Reading a minibinder interface on a thioredoxin family protein

The target is a thioredoxin family protein from Xanthocytophaga, possibly just one domain of it, and the binder is a 73-residue miniprotein.

Target sequence: MKKISELDFSNEVIQTDGLQIVHFYNPYSSHSNDTDMILEELYKTHNDVNFFKINLLHCGMLCDRYGISLPCVLVFENGVLQDLLQDVITKDTLVTKLTSLLSSN

Starting binder: NLPPISEAAISAAELLLAARRKAREEGSERLREIYRKYKRQFLEYEERRERGEVDDEDERELERIVRELRKYL

Predicted structure:
């Protein structure tokens, strides 16, 4: 899964067509590690989806823009925010979201 | 190979994120200044850790960051 900085976000996520999933992670949190493992599994089985991770401690401007204060997963489609997944992020939740977005195309 | 992450580092990171959120929600310039001060110290720790240069002084500093941030949260 590609690690990007706050400076890369516009080019990699906003100005890119298709489906982008961005994990805002805390490298000091076991919950973020669990979410990472789930996303790595999905990355291996969804070639048509772009997966990114951003260090939550180093992206204050994005956090202000999107109202992010805790680890979360943002889903973008064609540069437009479609969902913000926070709290309990499970494989089933992510698979359901991906299936829904991919079928509507 | 990086050394294991200490409990103090885990706590400091979580408290920094909480302080950033609270400063934004309350519009508190004082809390924002406190956040910036301890974030700078934490970044210095992160840089030393990436170079494998962490020592007992770093651990004591992390514990201080945790104690100080808790006063405002």
């Amino acid at each position: 899964m590609k690690k990007i900085s706050e400076l890369d976000f516009s080019n990699e996520v906003i100005q890119t067509d298709g489906l982008q999933i961005v994990h805002f992670y805390n490298p000091y949190s076991s919950h973020s590690n669990d979410t990472d493992m789930i996303l790595e599994e999905l990355y291996k089985t969804h070639n048509d989806v772009n997966f990114f991770k951003i260090n939550l401690l180093h992206c204050g401007m994005l956090c202000d823009r999107y109202g992010i204060s805790l680890p979360c997963v943002l889903v973008f489609e064609n540069g437009v925010l479609q969902d913000l997944l926070q709290d309990v992020i499970t494989k089933d939740t992510l698979v359901t979201k991906l299936t829904s977005l991919l079928s509507s195309n | 190979n990086l050394p294991p992450i200490s409990e103090a580092a885990i706590s400091a990171a979580e408290l920094l994120l909480a302080a950033r959120r609270k400063a934004r929600e309350e519009g508190s310039e004082r809390l924002r200044e406190i956040y910036r001060k301890y974030k700078r110290q934490f970044l210095e720790y992160e840089e030393r850790r990436e170079r494998g240069e962490v020592d007992d002084e770093d651990e004591r500093e992390l514990e201080r960051i945790v104690r100080e941030l808790r006063k405002y949260l």

The starting design sits against the target with two helices and a loop. Binder residues I5 in the loop, A9 and A13 in helix 1, and F42 and E46 in helix 2 gather around the target's Y28. Further along helix 1, L17, R20, R21 and R24 meet target residues L56, L57, G60, D64 and S69. On helix 2, K39, L43 and E46 reach the target's L57 and H58.

Every structure and effect on binding here is a computer prediction, presumably a reasonable guess, but never a measurement. All mutations are in the binder, and each design is compared with the baseline, the best design so far.

Problem: F42, on helix 2, rests against target Y28. What happens to binding with F to V at position 42?

Solution: Predicted binding deteriorates sharply, and no convincing complex forms. Valine is probably too short to replace a ring beside the tyrosine. The start remains the baseline.

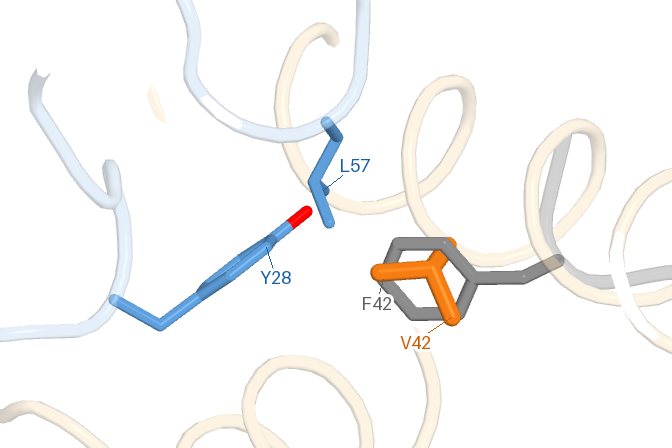
F to V at position 42 near target Y28 and L57, with the old side chain gray, the new one orange and target residues blue. Dashes in these pictures mark polar contacts in a single prediction; the discussion ignores those that don't recur across predictions.

Problem: The loop residue I5 also lies against target Y28. Is there any binding penalty from I to M at position 5?

Solution: Yes, a penalty is predicted, so I5 stays. Methionine still meets Y28, and the contacts don't explain the loss.

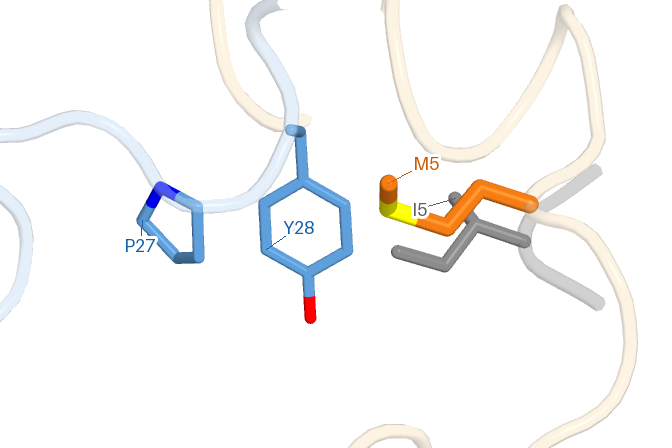
I to M at position 5, with target P27 and Y28.

Problem: On helix 1, A13 touches target Y28, and L17 touches target L56 and L57. Would a design with A to G at position 13 and L to H at position 17 be preferred over the baseline?

Solution: No, the baseline is expected to bind far better, and the variant has no reliable placement. Glycine can loosen a helix, and histidine is a polar partner for two leucines. Either could be responsible.

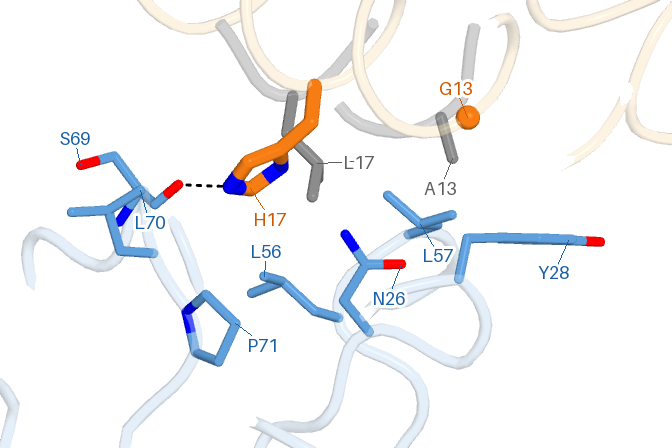
A to G at position 13 and L to H at position 17, with target residues including Y28, L56 and L57.

Problem: R24, on helix 1, forms a salt bridge with target D64, while F42 lies on target Y28. Is the binder worse after R to T at position 24 and F to Y at position 42?

Solution: Yes, far worse in the prediction, with its position on the target left uncertain. Threonine cannot make the salt bridge, and tyrosine's hydroxyl may crowd the packing. We can't separate the effects, and both mutations are dropped.

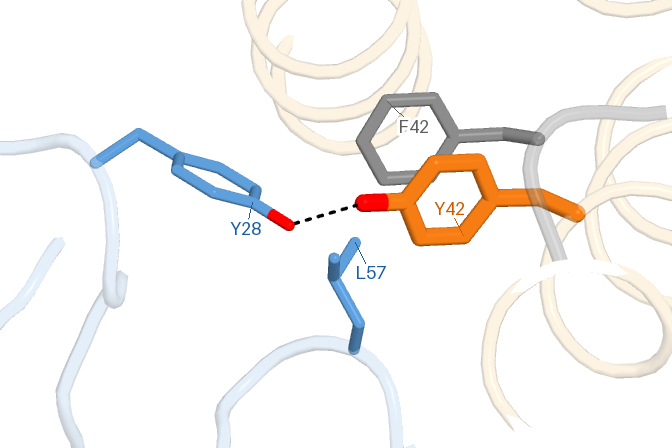
F to Y at position 42, with target Y28 and L57.

Problem: I5 contacts target Y28. R20, on helix 1, hydrogen-bonds to the target backbone at L56 and lies against G60. What do I to L at position 5 and R to F at position 20 do to binding?

Solution: Binding probably falls a long way, as no credible arrangement emerges. Phenylalanine cannot donate arginine's hydrogen bond, though the reshaped loop residue may also contribute. Neither is kept.

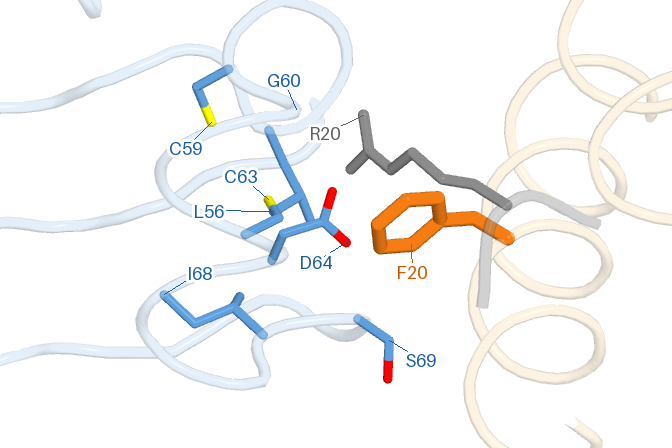
R to F at position 20, with target residues including L56, G60 and C63.

Problem: R20 holds the target's L56 backbone, and L43, on helix 2, leans on target H58. Is there a cost to R to E at position 20 with L to Q at position 43?

Solution: Yes, modelled binding weakens, and the baseline stands. E20 only grazes target G60, and Q43 hardly reaches H58. Glutamate cannot donate a hydrogen bond to a backbone carbonyl, which may explain part of the loss.

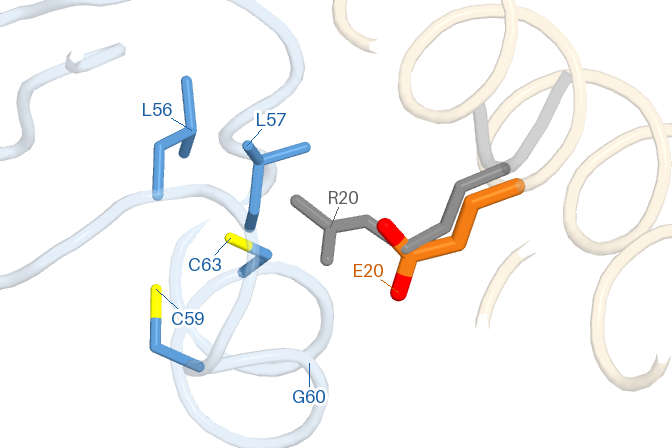
R to E at position 20, with target residues including L56, L57 and G60.

Problem: L17 nestles against target L56 and L57. Would L to T at position 17 be preferred for engaging the target?

Solution: No, the baseline is predicted to bind much better, and the variant finds no dependable fit. Threonine is shorter and more polar, so the target's leucines likely lose a hydrophobic partner. The earlier histidine result fits that reading.

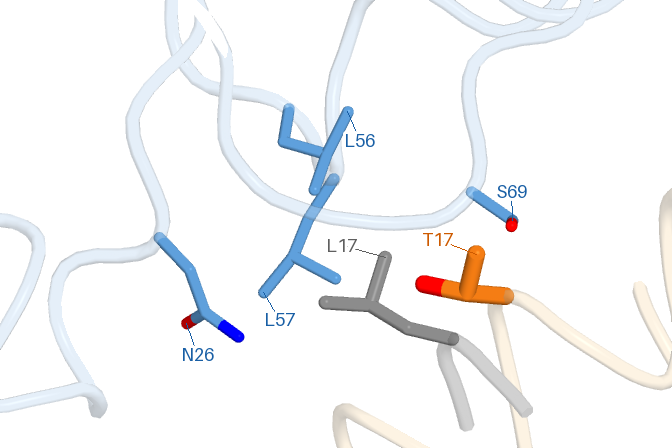
L to T at position 17, with target N26, L56, L57 and S69.

Problem: A13 presents its methyl group to target Y28. Is this a worse binder after A to Q at position 13?

Solution: Yes, it is computed to be much worse, with no well-defined complex. A long polar side chain probably cannot fit where the helix approaches the target so closely. Alanine stays.

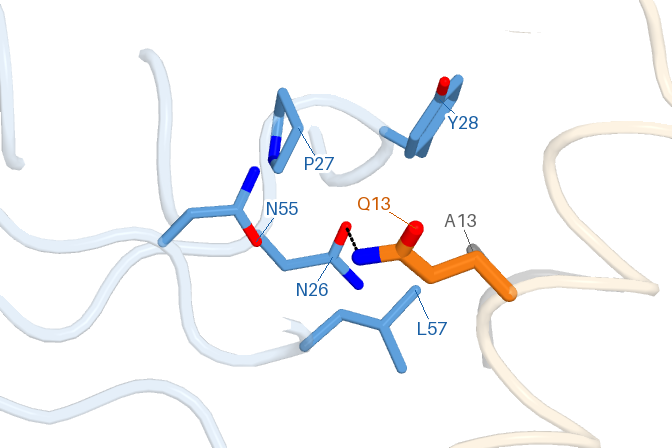
A to Q at position 13, with target residues including N26, Y28 and L57.

Problem: E14, on helix 1, just brushes target N26, and L43 contacts target H58. How does binding respond to E to A at position 14 and L to K at position 43?

Solution: It probably stays level, so the baseline is unchanged. A14 makes no lasting target contact, while K43 still lies against H58. Lysine's hydrocarbon stem can plausibly stand in for leucine.

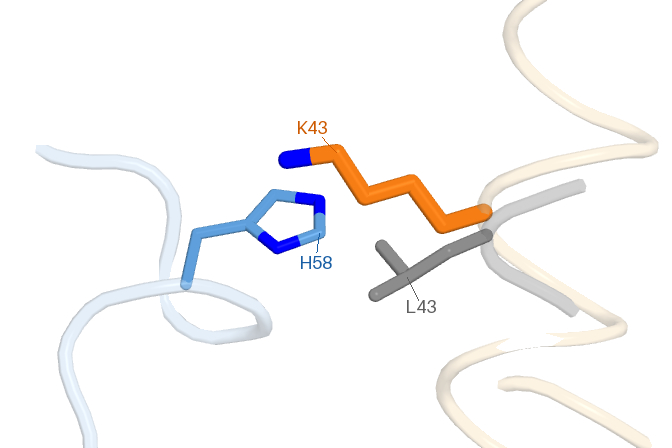
L to K at position 43, with target H58.

Problem: I10, on helix 1, only skims target Y28, and L43 rests on target H58. Any penalty from I to M at position 10 with L to K at position 43?

Solution: None; the prediction is a bonus, and both mutations enter the baseline. M10 now packs against Y28, and K43 keeps the H58 contact. Methionine's longer reach is a plausible cause, since K43 brought no gain alongside A14, but neither is tested alone.

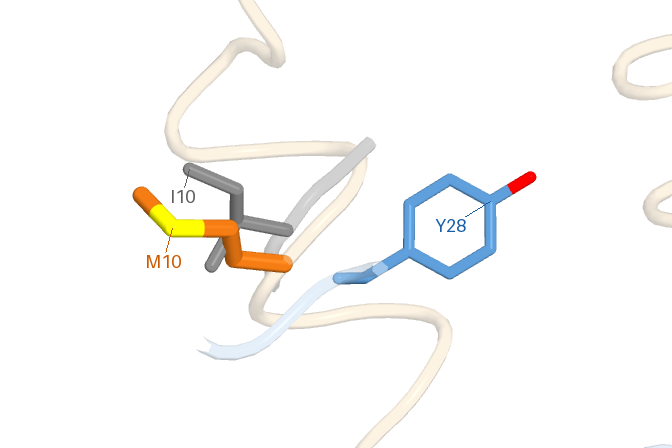
I to M at position 10, with target Y28.

Problem: On helix 1, A9 touches target Y28 and R21 touches target S69. Would A to G at position 9 with R to D at position 21 be preferred over the baseline?

Solution: No, the baseline is expected to bind better. G9 loses steady contact with the target, while D21 still meets S69. The missing methyl group, a looser helix or the reversed charge could each matter.

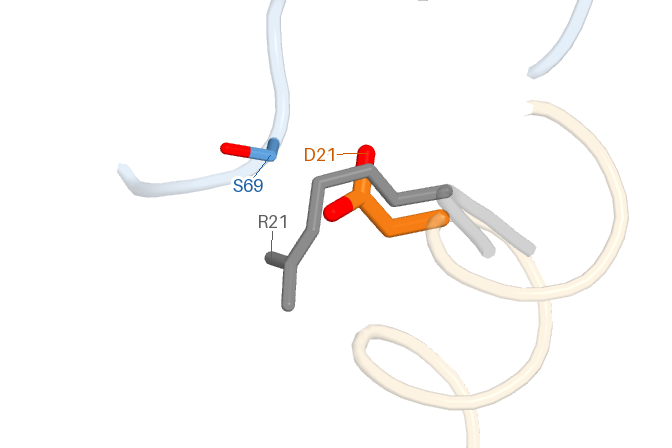
R to D at position 21, with target S69.

Problem: A9 sits against target Y28. Is the binder worse after A to L at position 9?

Solution: No, it is predicted to bind better, and L9 joins the baseline. Leucine keeps the Y28 contact, and the binder's F42 now also reaches target L57. The larger hydrophobic side chain probably covers more of the tyrosine ring.

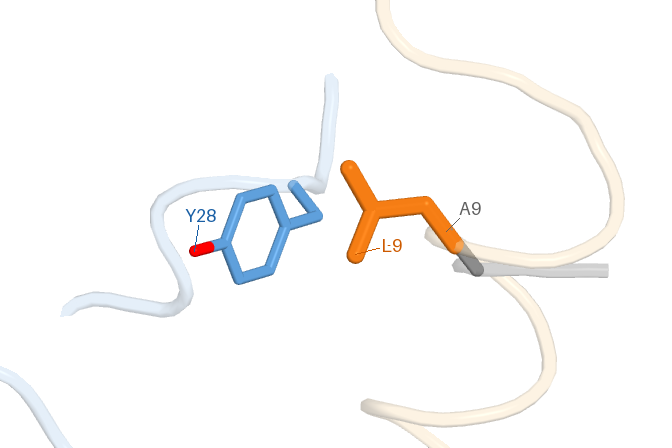
A to L at position 9, with target Y28.

Problem: M10 lies on target Y28, and A13 now touches target Y28 and L57. What happens with M to I at position 10 and A to V at position 13?

Solution: Computed binding deteriorates greatly, so both are discarded. I10 scarcely reaches Y28, while V13 keeps both neighbours. The binder's R20 gains a hydrogen bond to the target's L57 backbone, but K43 loses target H58. Valine may wedge into a tight space, compounding the loss of methionine's reach.

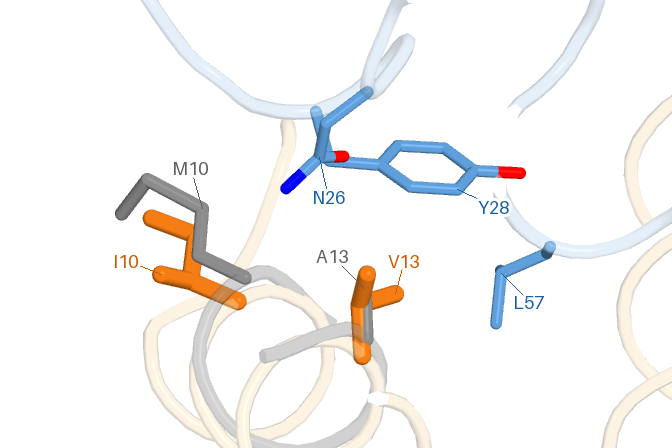
M to I at position 10 and A to V at position 13, with target N26, Y28 and L57.

Problem: L9 contacts target Y28, and F42 contacts target Y28 and L57. Is there a penalty for L to T at position 9 with F to Y at position 42?

Solution: Yes, a heavy one is predicted, and no trustworthy complex appears. Both mutations bring hydroxyl groups into hydrophobic packing, which may be the trouble. Both designs with Y42 fare badly, but each carries another mutation. The baseline holds.

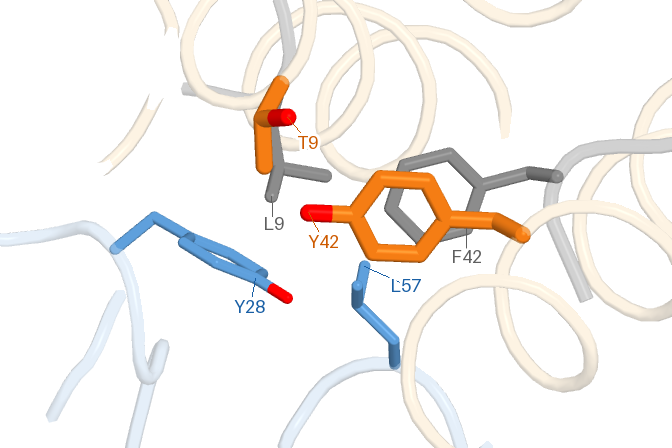
L to T at position 9 and F to Y at position 42, with target Y28 and L57.

Problem: K43 lies along target H58. Would K to H at position 43 be preferred?

Solution: No; neither is expected to bind better, so lysine stays. H43 also packs against H58, suggesting that this contact accepts quite different side chains.

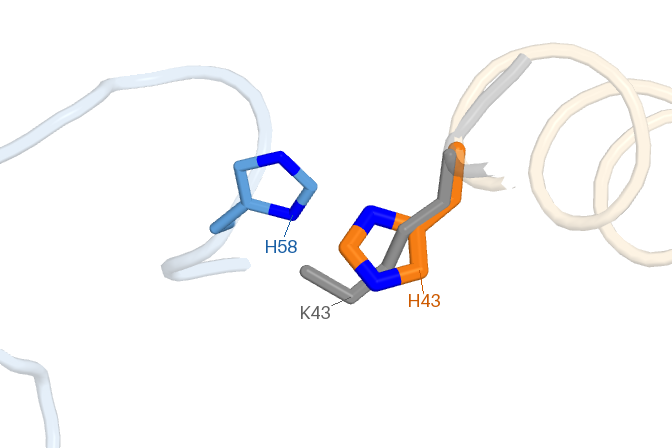
K to H at position 43, with target H58.

Problem: On helix 2, E46 hydrogen-bonds to target Y28 and H58 and packs against Y28, which R49 only grazes. Is the binder worse after E to D at position 46 and R to M at position 49?

Solution: Yes, modelled binding is far worse, with no settled placement, and neither mutation is kept. Aspartate retains the charge but is a carbon shorter, perhaps too short to bridge both partners. A contribution from M49 cannot be excluded.

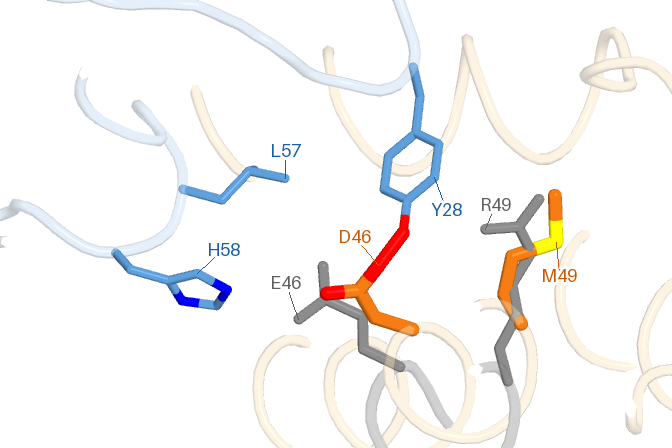
E to D at position 46 and R to M at position 49, with target Y28, L57 and H58.

Problem: R21 touches target S69, and K39, on helix 2, hydrogen-bonds to the target's L57 backbone. What follows from R to A at position 21 and K to Y at position 39?

Solution: Binding probably improves, and the pair is carried into the baseline. A21 still touches S69. Y39 trades the backbone bond for packing and a hydrogen bond with target H58, while the binder's R20 picks up the L57 backbone. Tyrosine's ring and hydroxyl seem well suited to histidine, though A21 may share the credit.

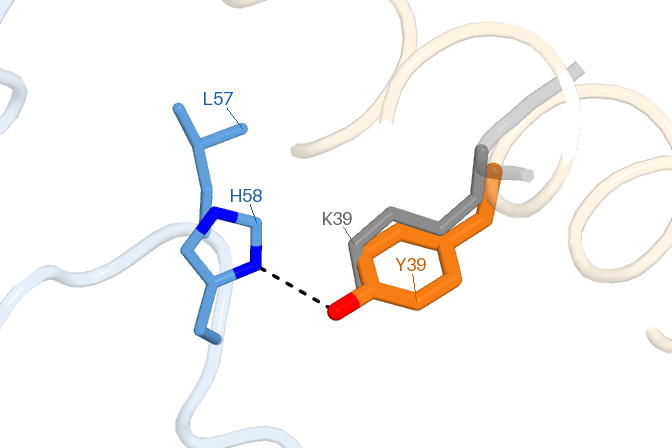
K to Y at position 39, with target L57 and H58.

Problem: L9 rests on target Y28. R24 packs and forms a salt bridge with target D64, and in this baseline also hydrogen-bonds to target S69 and the I68 backbone. Any penalty from L to F at position 9 with R to K at position 24?

Solution: Yes, a penalty is expected, so both are dropped. F9 still meets Y28, but K24 retains only the packing on D64. Lysine probably cannot reproduce the bonding of arginine's broad, forked tip, although F9 may also cost something.

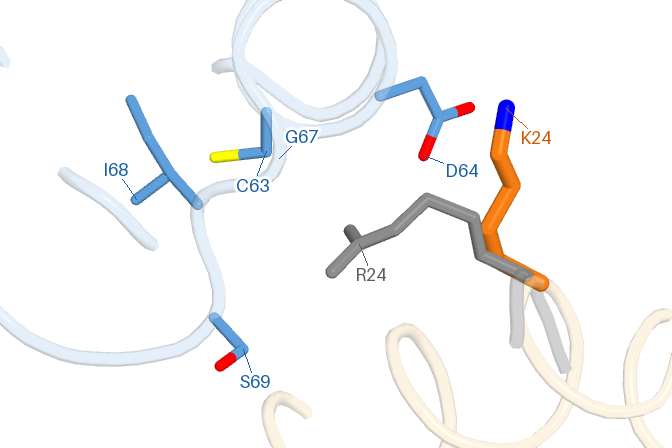
R to K at position 24, with target residues including D64, I68 and S69.

Problem: L9 touches target Y28, and Y39 packs and hydrogen-bonds with target H58. Would L to F at position 9 with Y to H at position 39 be preferred over the baseline?

Solution: No, the baseline is predicted to bind better. F9 keeps the Y28 contact. H39 hydrogen-bonds to H58 and the target's L57 backbone but no longer packs on H58. The binder's R20 loses its L57 bond, while its R32 gains a salt bridge with target D64. The lost packing may matter, or F9, shared with the previous design, may be too bulky.

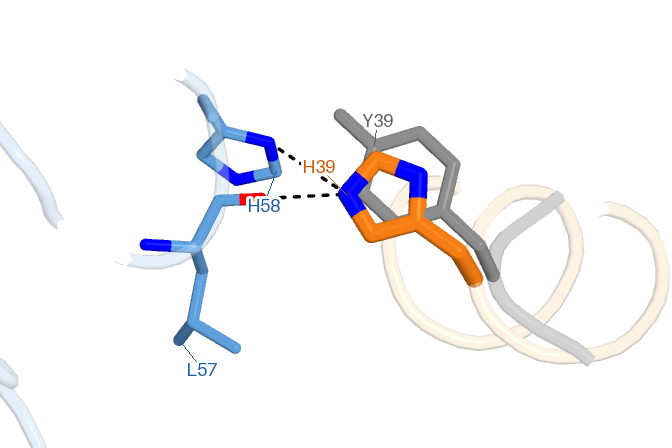
Y to H at position 39, with target L57 and H58.

The best design overall carries A to L at position 9, I to M at position 10, R to A at position 21, K to Y at position 39 and L to K at position 43. It is predicted to bind far better than the start, with a confidently modelled interface.

Final binder: NLPPISEALMSAAELLLAARAKAREEGSERLREIYRKYYRQFKEYEERRERGEVDDEDERELERIVRELRKYL

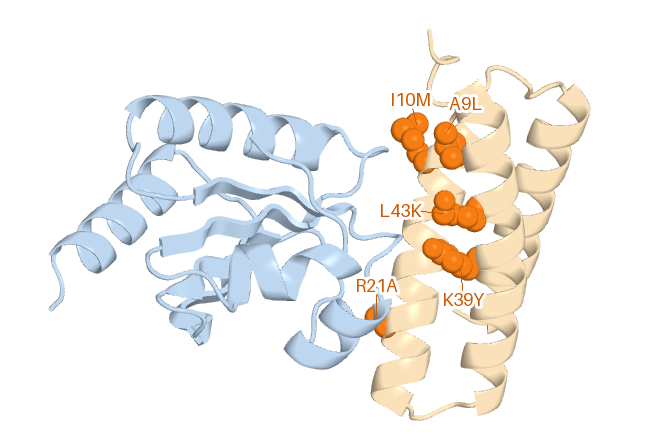
The whole final complex, with the target pale blue, the binder pale orange and the side chains that differ from the start as orange spheres.

So what does this target want? The predictions favor a snug hydrophobic collar around its Y28, made from binder I5, L9, M10 and F42, with a small alanine at position 13. They also favor leucine at position 17, against the target's L56 and L57.

Around that core, the favored polar side chains have reach: R20 for the target's L56 and L57 backbone, R24 for its D64, I68 and S69, and E46 for its Y28 and H58. Y39 adds both packing and a hydrogen bond at target H58. These preferences come from paired mutations, so they are less certain. Position 43 looks tolerant of leucine, lysine or histidine, and position 21 can touch target S69 with just an alanine.

The predictions argue against enlarging position 13, putting a short polar residue at 17, shrinking the ring at 42 or using methionine at 5. They also suggest caution with swaps that look conservative: designs with R to K at position 24, F to Y at position 42 or E to D at position 46 all lose predicted binding, though each has a second mutation.